Reshaping a nanobody against a phage connector protein

The target is a gp6-like phage head-tail connector protein from Lactococcus, possibly a single domain of it: MDLKEYKEQIKEKLEFLQEPQKPDDAAYMKHYEMVLDFVIDKVLNDVSLYTHIPIEEFPDSIFQTIVMLASNFIDSFGLINDEETNANQDIKEISEGDTKVVYADKRLRLQQSLSSSSINGNFTALLNSVRRLP

The starting binder is a nanobody, numbered sequentially along its chain rather than by an antibody convention: QVQLQESGGGLVQAGGSLRLSCAASGSISGISAMGWYRQAPGKQRELVAAIIRSGKTYYANSVKGRFTISRDNAANTVYLQMNSLKPEDTAVYYCNVEMITPGGYRYSYWGQGTQVTVSS

This is the structural model for those sequences.
């Protein structure tokens, strides 16, 4: 598999699950992209170690599990949307009557859909089904 | 520890150019971003330009089109080419290196700073 393309596909899904709150702020977006890249690499390595499968040989069946593990890791540690990170929320979106509410509802529904499909299976159950002996 | 060696600052007339460099050494595995911040008197330190591990670059709006960041991965060195300099660019420029550990903690390392002065 093309690892760069695989990582970009994961990142595209994470951008839906972990929407950047200040997309016009270069310092924020630098940090946001750093966190996504770090988490993707971490989860890929952790899953490889757990399954004993080299990353280049991952079956397609675990792609969605990788995305959900990455998203859950970001949430668990408040890496992107922590309250402290978001202290300077865009007041223009609130004061100007912008599309803030519409974006939140769309993103929330998407996140809930992905979580629901993950809930039908145990993360370790799926990973164990593909796991190799060392 | 990470050690940073900066060079390239100085005095230049408006419209001129300077090239800053910053070499990182020491425990440098796991560098996630390299770049420059600047601080003018009475102002907060602000991002000027950064390049992250993937090679993506980020620029403050005030320098887009005039400044270019690049990286030599073999030498763990980042360069800032500053063209069309303006008096507003006068500041101390700090090299910055960021690392993220496997546990998600972020460390920032800062250079000593180099003065850039742009005369009218």

The site centers on a helical stretch of the target, where charged Lys30 and Glu33 lie beside hydrophobic Met34 and Phe38. The nanobody meets it with its three CDR loops and part of its framework. Every structure and outcome here is computed, not measured. At each step we compare a variant with the incumbent, the best design so far.

1. We begin with Y59K and N96L. Binder Tyr59, in CDR2, only grazes target Ala26, and Asn96, in CDR3, grazes target Lys30. Should we expect a downgrade? Yes, a large one, with no reliable complex predicted. Such faint contacts hardly explain it, though leucine would offer the lysine's charged tip no polar partner.

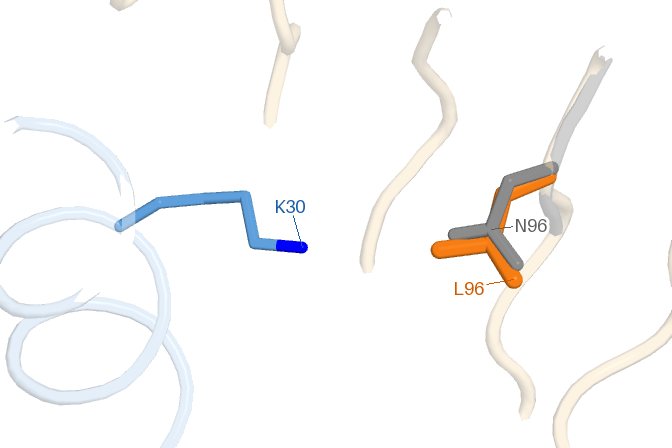
N96L beside target Lys30, with the old side chain gray, the new one orange and target residues blue. Here and below, any dashes link polar atoms that lie close in one sampled model; the discussion ignores those that don't recur across predictions.

2. Next come I52Y, Y58E and Y59I, all in CDR2. Ile52 rests on target Met34, Tyr58 lies against target Met29 and Lys30, and Tyr59 brushes Ala26. Do they improve predicted binding, or are they a liability? They are a serious liability, leaving no trustworthy placement. Two packing residues change at once, so we cannot single out either.

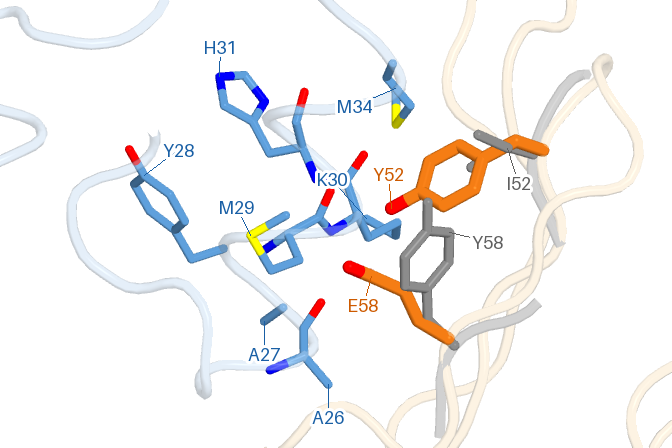
I52Y and Y58E near target Met29, Lys30 and Met34.

3. P102A alters a CDR3 proline with no consistent target contact. Would this variant outcompete the incumbent? Plausibly not; they look evenly matched in the prediction, and we keep the incumbent. Ala102 just reaches target Leu114, and binder Tyr105 gains a hydrogen bond to target Gln111, to no evident advantage.

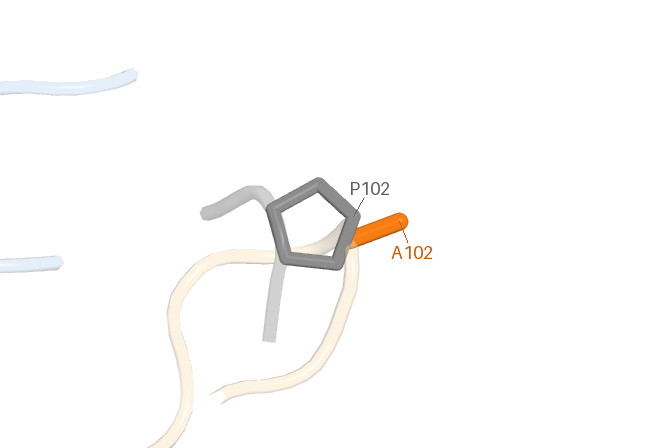
P102A, with no target residue close enough to be drawn.

4. Take I52Q, E98V and G104W together. Ile52 and CDR3's Glu98 both contact target Met34, Glu98 also forms a salt bridge with Lys30, and Gly104 skims Phe38. Is this a predicted gain of binding? No, a heavy loss, without a dependable pose. Valine cannot make the salt bridge, but a polar glutamine or a bulky tryptophan could also be responsible.

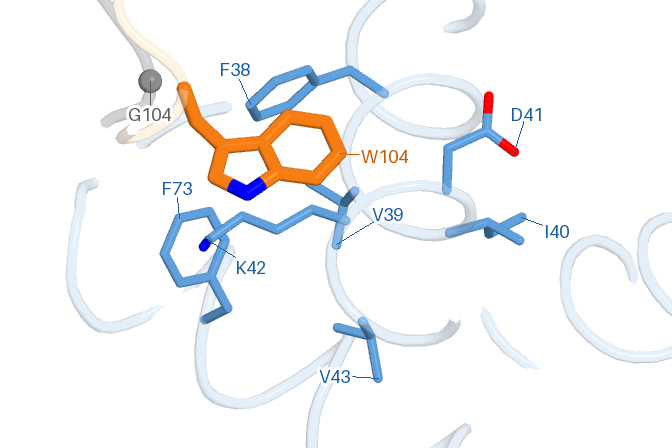
G104W near target Phe38, Asp41 and Lys42.

5. Now I52W alone replaces the isoleucine lying on target Met34. Should it be considered a downgrade? Yes, the prediction is far worse, and the binder finds no convincing position. Tryptophan is hydrophobic too, so the likely difficulty is fitting its broad, rigid rings against the helix.

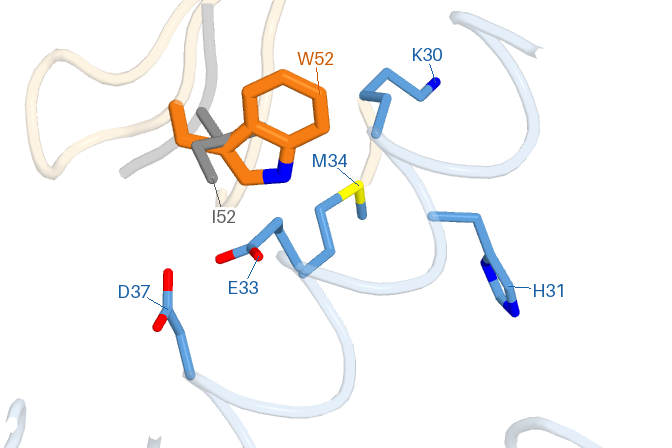
I52W near target Lys30, Glu33 and Met34.

6. K56H changes a CDR2 lysine that forms a salt bridge with target Glu33 but sits near the like charge of target Lys11. Does it help or hurt modelled binding? It plainly hurts. His56 makes only glancing contact with Glu8, Lys11 and Glu33. Shorter and mostly uncharged, it probably gives up more in attraction than it saves in repulsion.

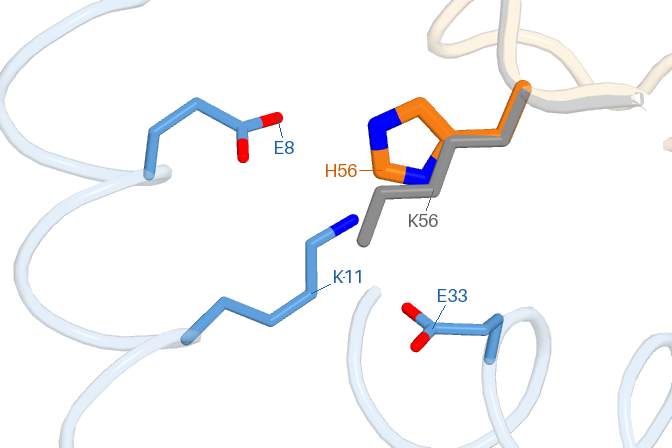
K56H with target Glu8, Lys11 and Glu33.

7. Consider I52F with G104R, where isoleucine meets target Met34 and glycine scarcely reaches Phe38. Would the pair outcompete the incumbent? No, it is predicted to lose badly, with no credible complex. Another ring at 52 fits the crowding we suspect from step 5, although the arginine may contribute.

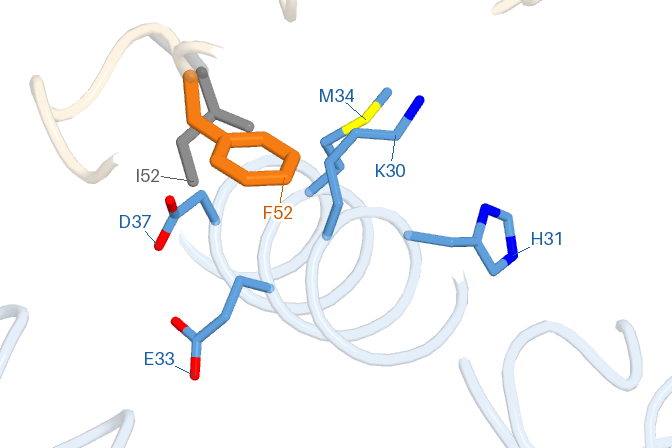
I52F near target Lys30, Glu33 and Met34.

8. E98Y and T101S both fall in CDR3. Glu98 pairs with target Lys30 and touches Met34, while Thr101 brushes Phe38. Should we expect a gain of binding? No, the variant falls far behind and its placement is uncertain. The lost charge pair is the likelier cause, since threonine to serine is a small change at a marginal contact.

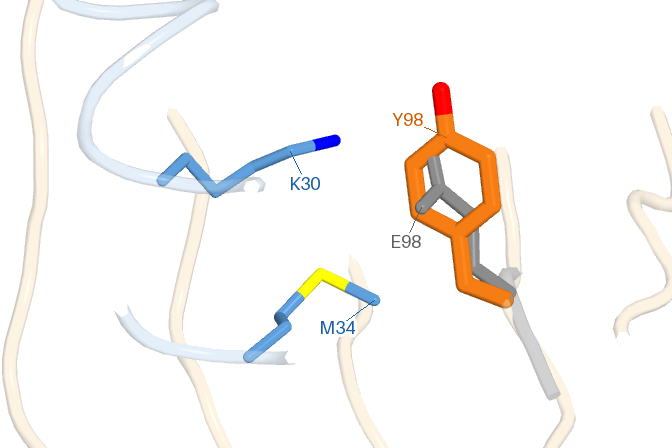
E98Y beside target Lys30 and Met34.

9. Here we combine K56R, E98K and R106Y. The old residues supply the salt bridges to target Glu33 and Lys30 and, through Arg106 in CDR3, a contact with target His31. Is this a predicted downgrade? Yes, a steep one, and no reliable pose emerges. Lys98 would face Lys30 with the same charge, a plausible cause that leaves the other two replacements unjudged.

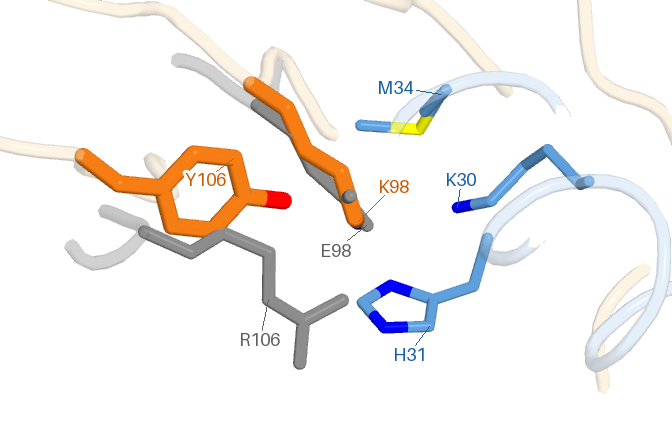
R106Y and E98K near target Lys30, His31 and Met34.

10. What of S32V, I52T and Y58N? Ser32, in CDR1, grazes target Met34, Ile52 presses on it, and Tyr58 covers Met29 and Lys30. Are they an expected improvement or a liability? A large liability, with no well-defined complex. Smaller, polar side chains at 52 and 58 may leave too little hydrophobic contact.

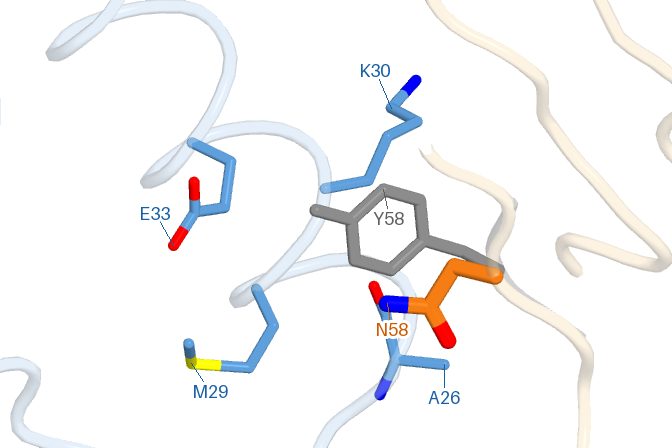
Y58N near target Ala26, Met29, Lys30 and Glu33.

11. I52K and I100M replace two isoleucines that flank target Met34, with CDR3's Ile100 also touching Phe38. Would this variant win the target from the incumbent? No, it would plausibly lose by a wide margin, as the prediction cannot place it securely. A positive charge near Met34 and Lys30 may be costly, though the methionine is not tested separately.

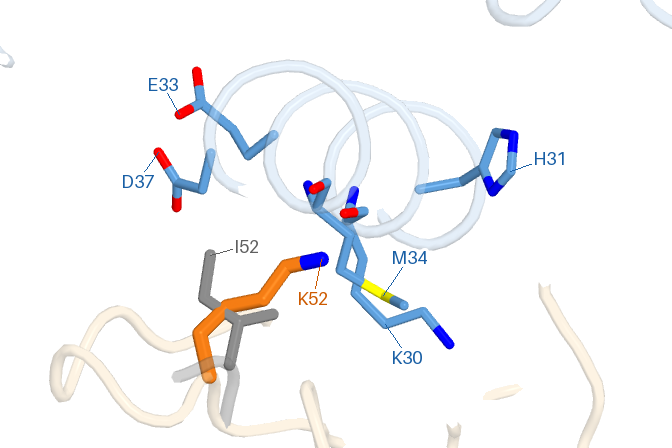
I52K near target Lys30, Glu33 and Met34.

12. Now try I52M and R106L, whose old residues lie on target Met34 and His31, respectively. Should this count as a gain of binding? Yes, a large predicted gain, and it becomes the incumbent. The binder shifts, and Met52 spans target Lys30, Glu33 and Met34, while Leu106 lightly touches His31, Met34, Tyr103 and Arg107. Binder Ile31 picks up Met34 and Asp37, and Lys56 escapes target Lys11. Flexible, uncharged methionine may fit where rings and polar groups do not, and leucine removes a positive charge near target Arg107. Neither can claim the credit alone.

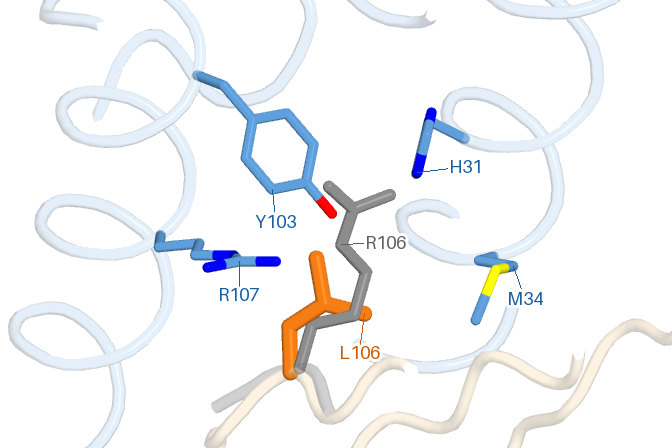
R106L with target His31, Met34, Tyr103 and Arg107.

13. Y58I replaces a tyrosine that now contacts target Ala26, Met29, Lys30 and Glu33, hydrogen-bonding to the last. Should we call it a downgrade? No, the prediction is essentially a lateral move, and tyrosine stays. Isoleucine touches the same residues without that bond, while binder Leu47 gains packing on Lys30 and Asn96 a hydrogen bond to it. Hydrophobic coverage seems to matter more here than the hydroxyl.

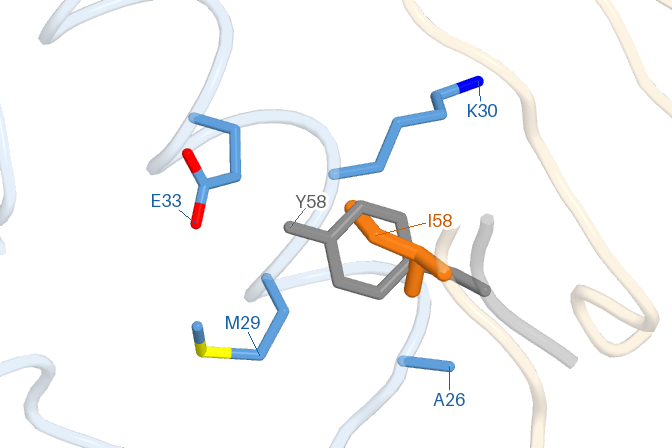
Y58I against target Ala26, Met29, Lys30 and Glu33.

14. E98Q, G104M and Y105Q come together. Glu98 holds target Lys30, hydrogen-bonds to His31 and touches Met34; Gly104 skims Phe38 and the helix around Leu114; Tyr105 hydrogen-bonds to Gln111. Do they strengthen or weaken predicted binding? They weaken it greatly, leaving no dependable pose. Glutamine keeps glutamate's shape without its charge, which hints that the charge matters, though Glu98 is never replaced alone.

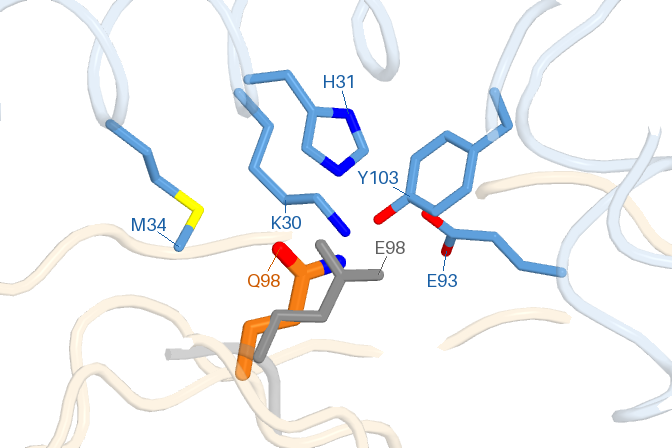
E98Q near target Lys30, His31 and Met34.

15. K56R returns by itself, replacing the lysine paired with target Glu33. Would it outcompete the incumbent? Yes, the prediction plainly favors it, and it takes over. In a shifted pose, Arg56 forms salt bridges with target Glu8 and Glu15 and lies against Glu33, to which binder Ser54 now hydrogen-bonds. Arginine's broad charged group probably engages these acids well enough to outweigh its renewed closeness to Lys11.

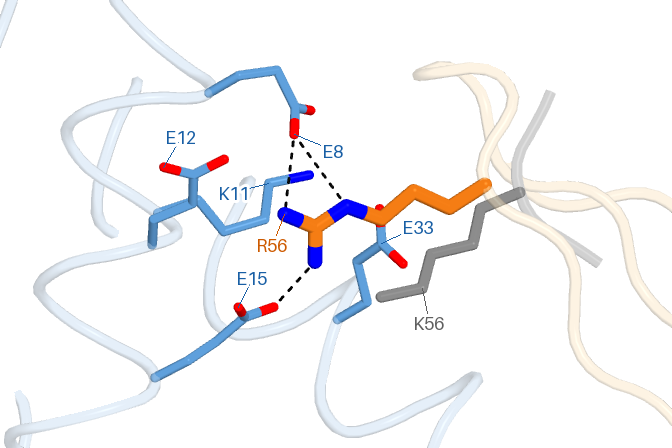
K56R among target Glu8, Lys11, Glu15 and Glu33.

16. Next are I31V and R56Y. Ile31, in CDR1, sits on target Met34, Asp37 and Phe38, and Arg56 bridges to Glu8 and Glu15. Is binding expected to gain? No, it drops sharply. Val31 keeps the same partners, but Tyr56 trades the salt bridges for a hydrogen bond and packing with Glu8, and binder Met52, Ser54 and Tyr58 each lose a contact. As with histidine, the missing positive charge is the likely reason.

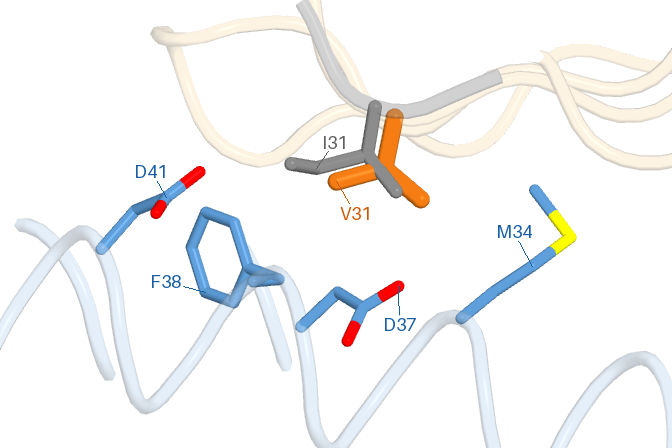
I31V against target Met34, Asp37, Phe38 and Asp41.

17. Consider R53K, G104P and S108G. Arg53, in CDR2, pairs with target Asp41 but is near Lys7; Gly104 grazes Phe38 and Leu114, among others; Ser108, in CDR3, touches target Val101. Is the trio a predicted downgrade? No, a clear upgrade, and all three are carried forward. The binder shifts, and Pro104 settles against target Phe38, Asp41, Lys42 and Leu114, while Lys53 and Gly108 make only faint contacts. Binder Glu98 gains a salt bridge to target Arg107, though Ile31 leaves Met34 and Asp37. Compact proline may fill a hollow and stiffen the loop, but its share is not isolated.

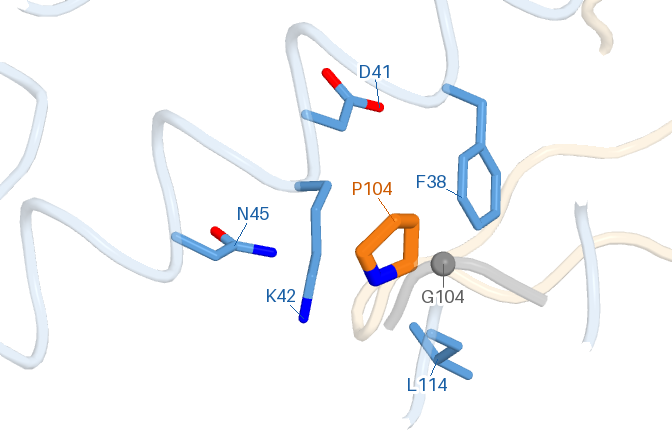
G104P with target Phe38, Asp41, Lys42 and Leu114.

18. Y59L and L106V change a tyrosine that brushes target Ala26 and a leucine that now rests on Met34 and Arg107. Do they improve modelled binding, or are they a liability? They are a clear liability, so the incumbent stands. Leu59 still just reaches Ala26, but Val106 loses Met34. As the pose moves, binder Pro104 leaves Phe38 and Asp41, and Ile100 leaves Asp37. Valine may be too short to seat the loop.

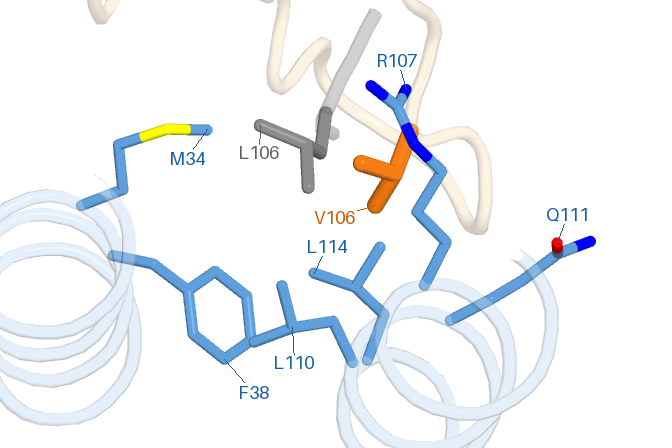
L106V near target Met34, Phe38 and Arg107.

The best design overall is that of step 17, which carries I52M, R53K, K56R, G104P, R106L and S108G. It is predicted to bind far better than the start, with a confidently modelled interface: QVQLQESGGGLVQAGGSLRLSCAASGSISGISAMGWYRQAPGKQRELVAAIMKSGRTYYANSVKGRFTISRDNAANTVYLQMNSLKPEDTAVYYCNVEMITPGPYLYGYWGQGTQVTVSS

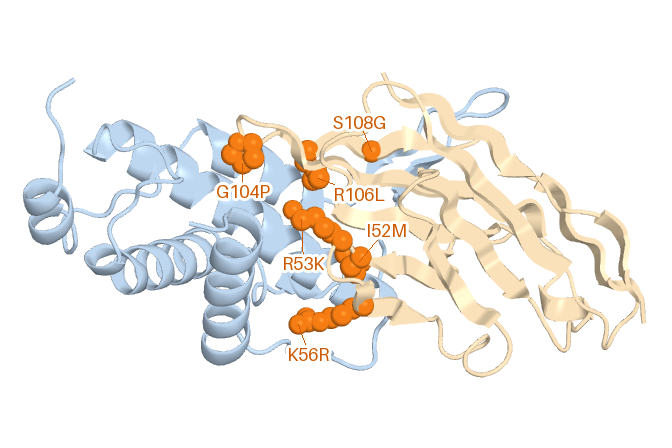
The whole final complex, with the target pale blue, the binder pale orange and the side chains that differ from the start as orange spheres.

What, then, does this target want? The predictions favor well-placed charges around a hydrophobic center. Binder position 98 appears to need an acid, pairing with target Lys30 and Arg107, and position 56 does best with arginine, which reaches target Glu15. Flexible methionine at 52 lies along target Lys30 and Glu33, and either tyrosine or isoleucine at 58 covers Ala26 and Met29. Leucine at 106 meets target Met34, while Ile100 and a compact proline at 104 share Phe38. In the framework, Tyr37 hydrogen-bonds to target Lys30, and Arg45 and Trp110 rest on target Ile91, though none of these is varied.

The predictions argue against tryptophan at 52 and histidine at 56. Less firmly, because the replacements come in groups, they discourage other rings or polar residues at 52, tyrosine at 56, small polar or acidic residues at 58, any loss of charge at 98, large side chains at 104 and shortening the leucine at 106.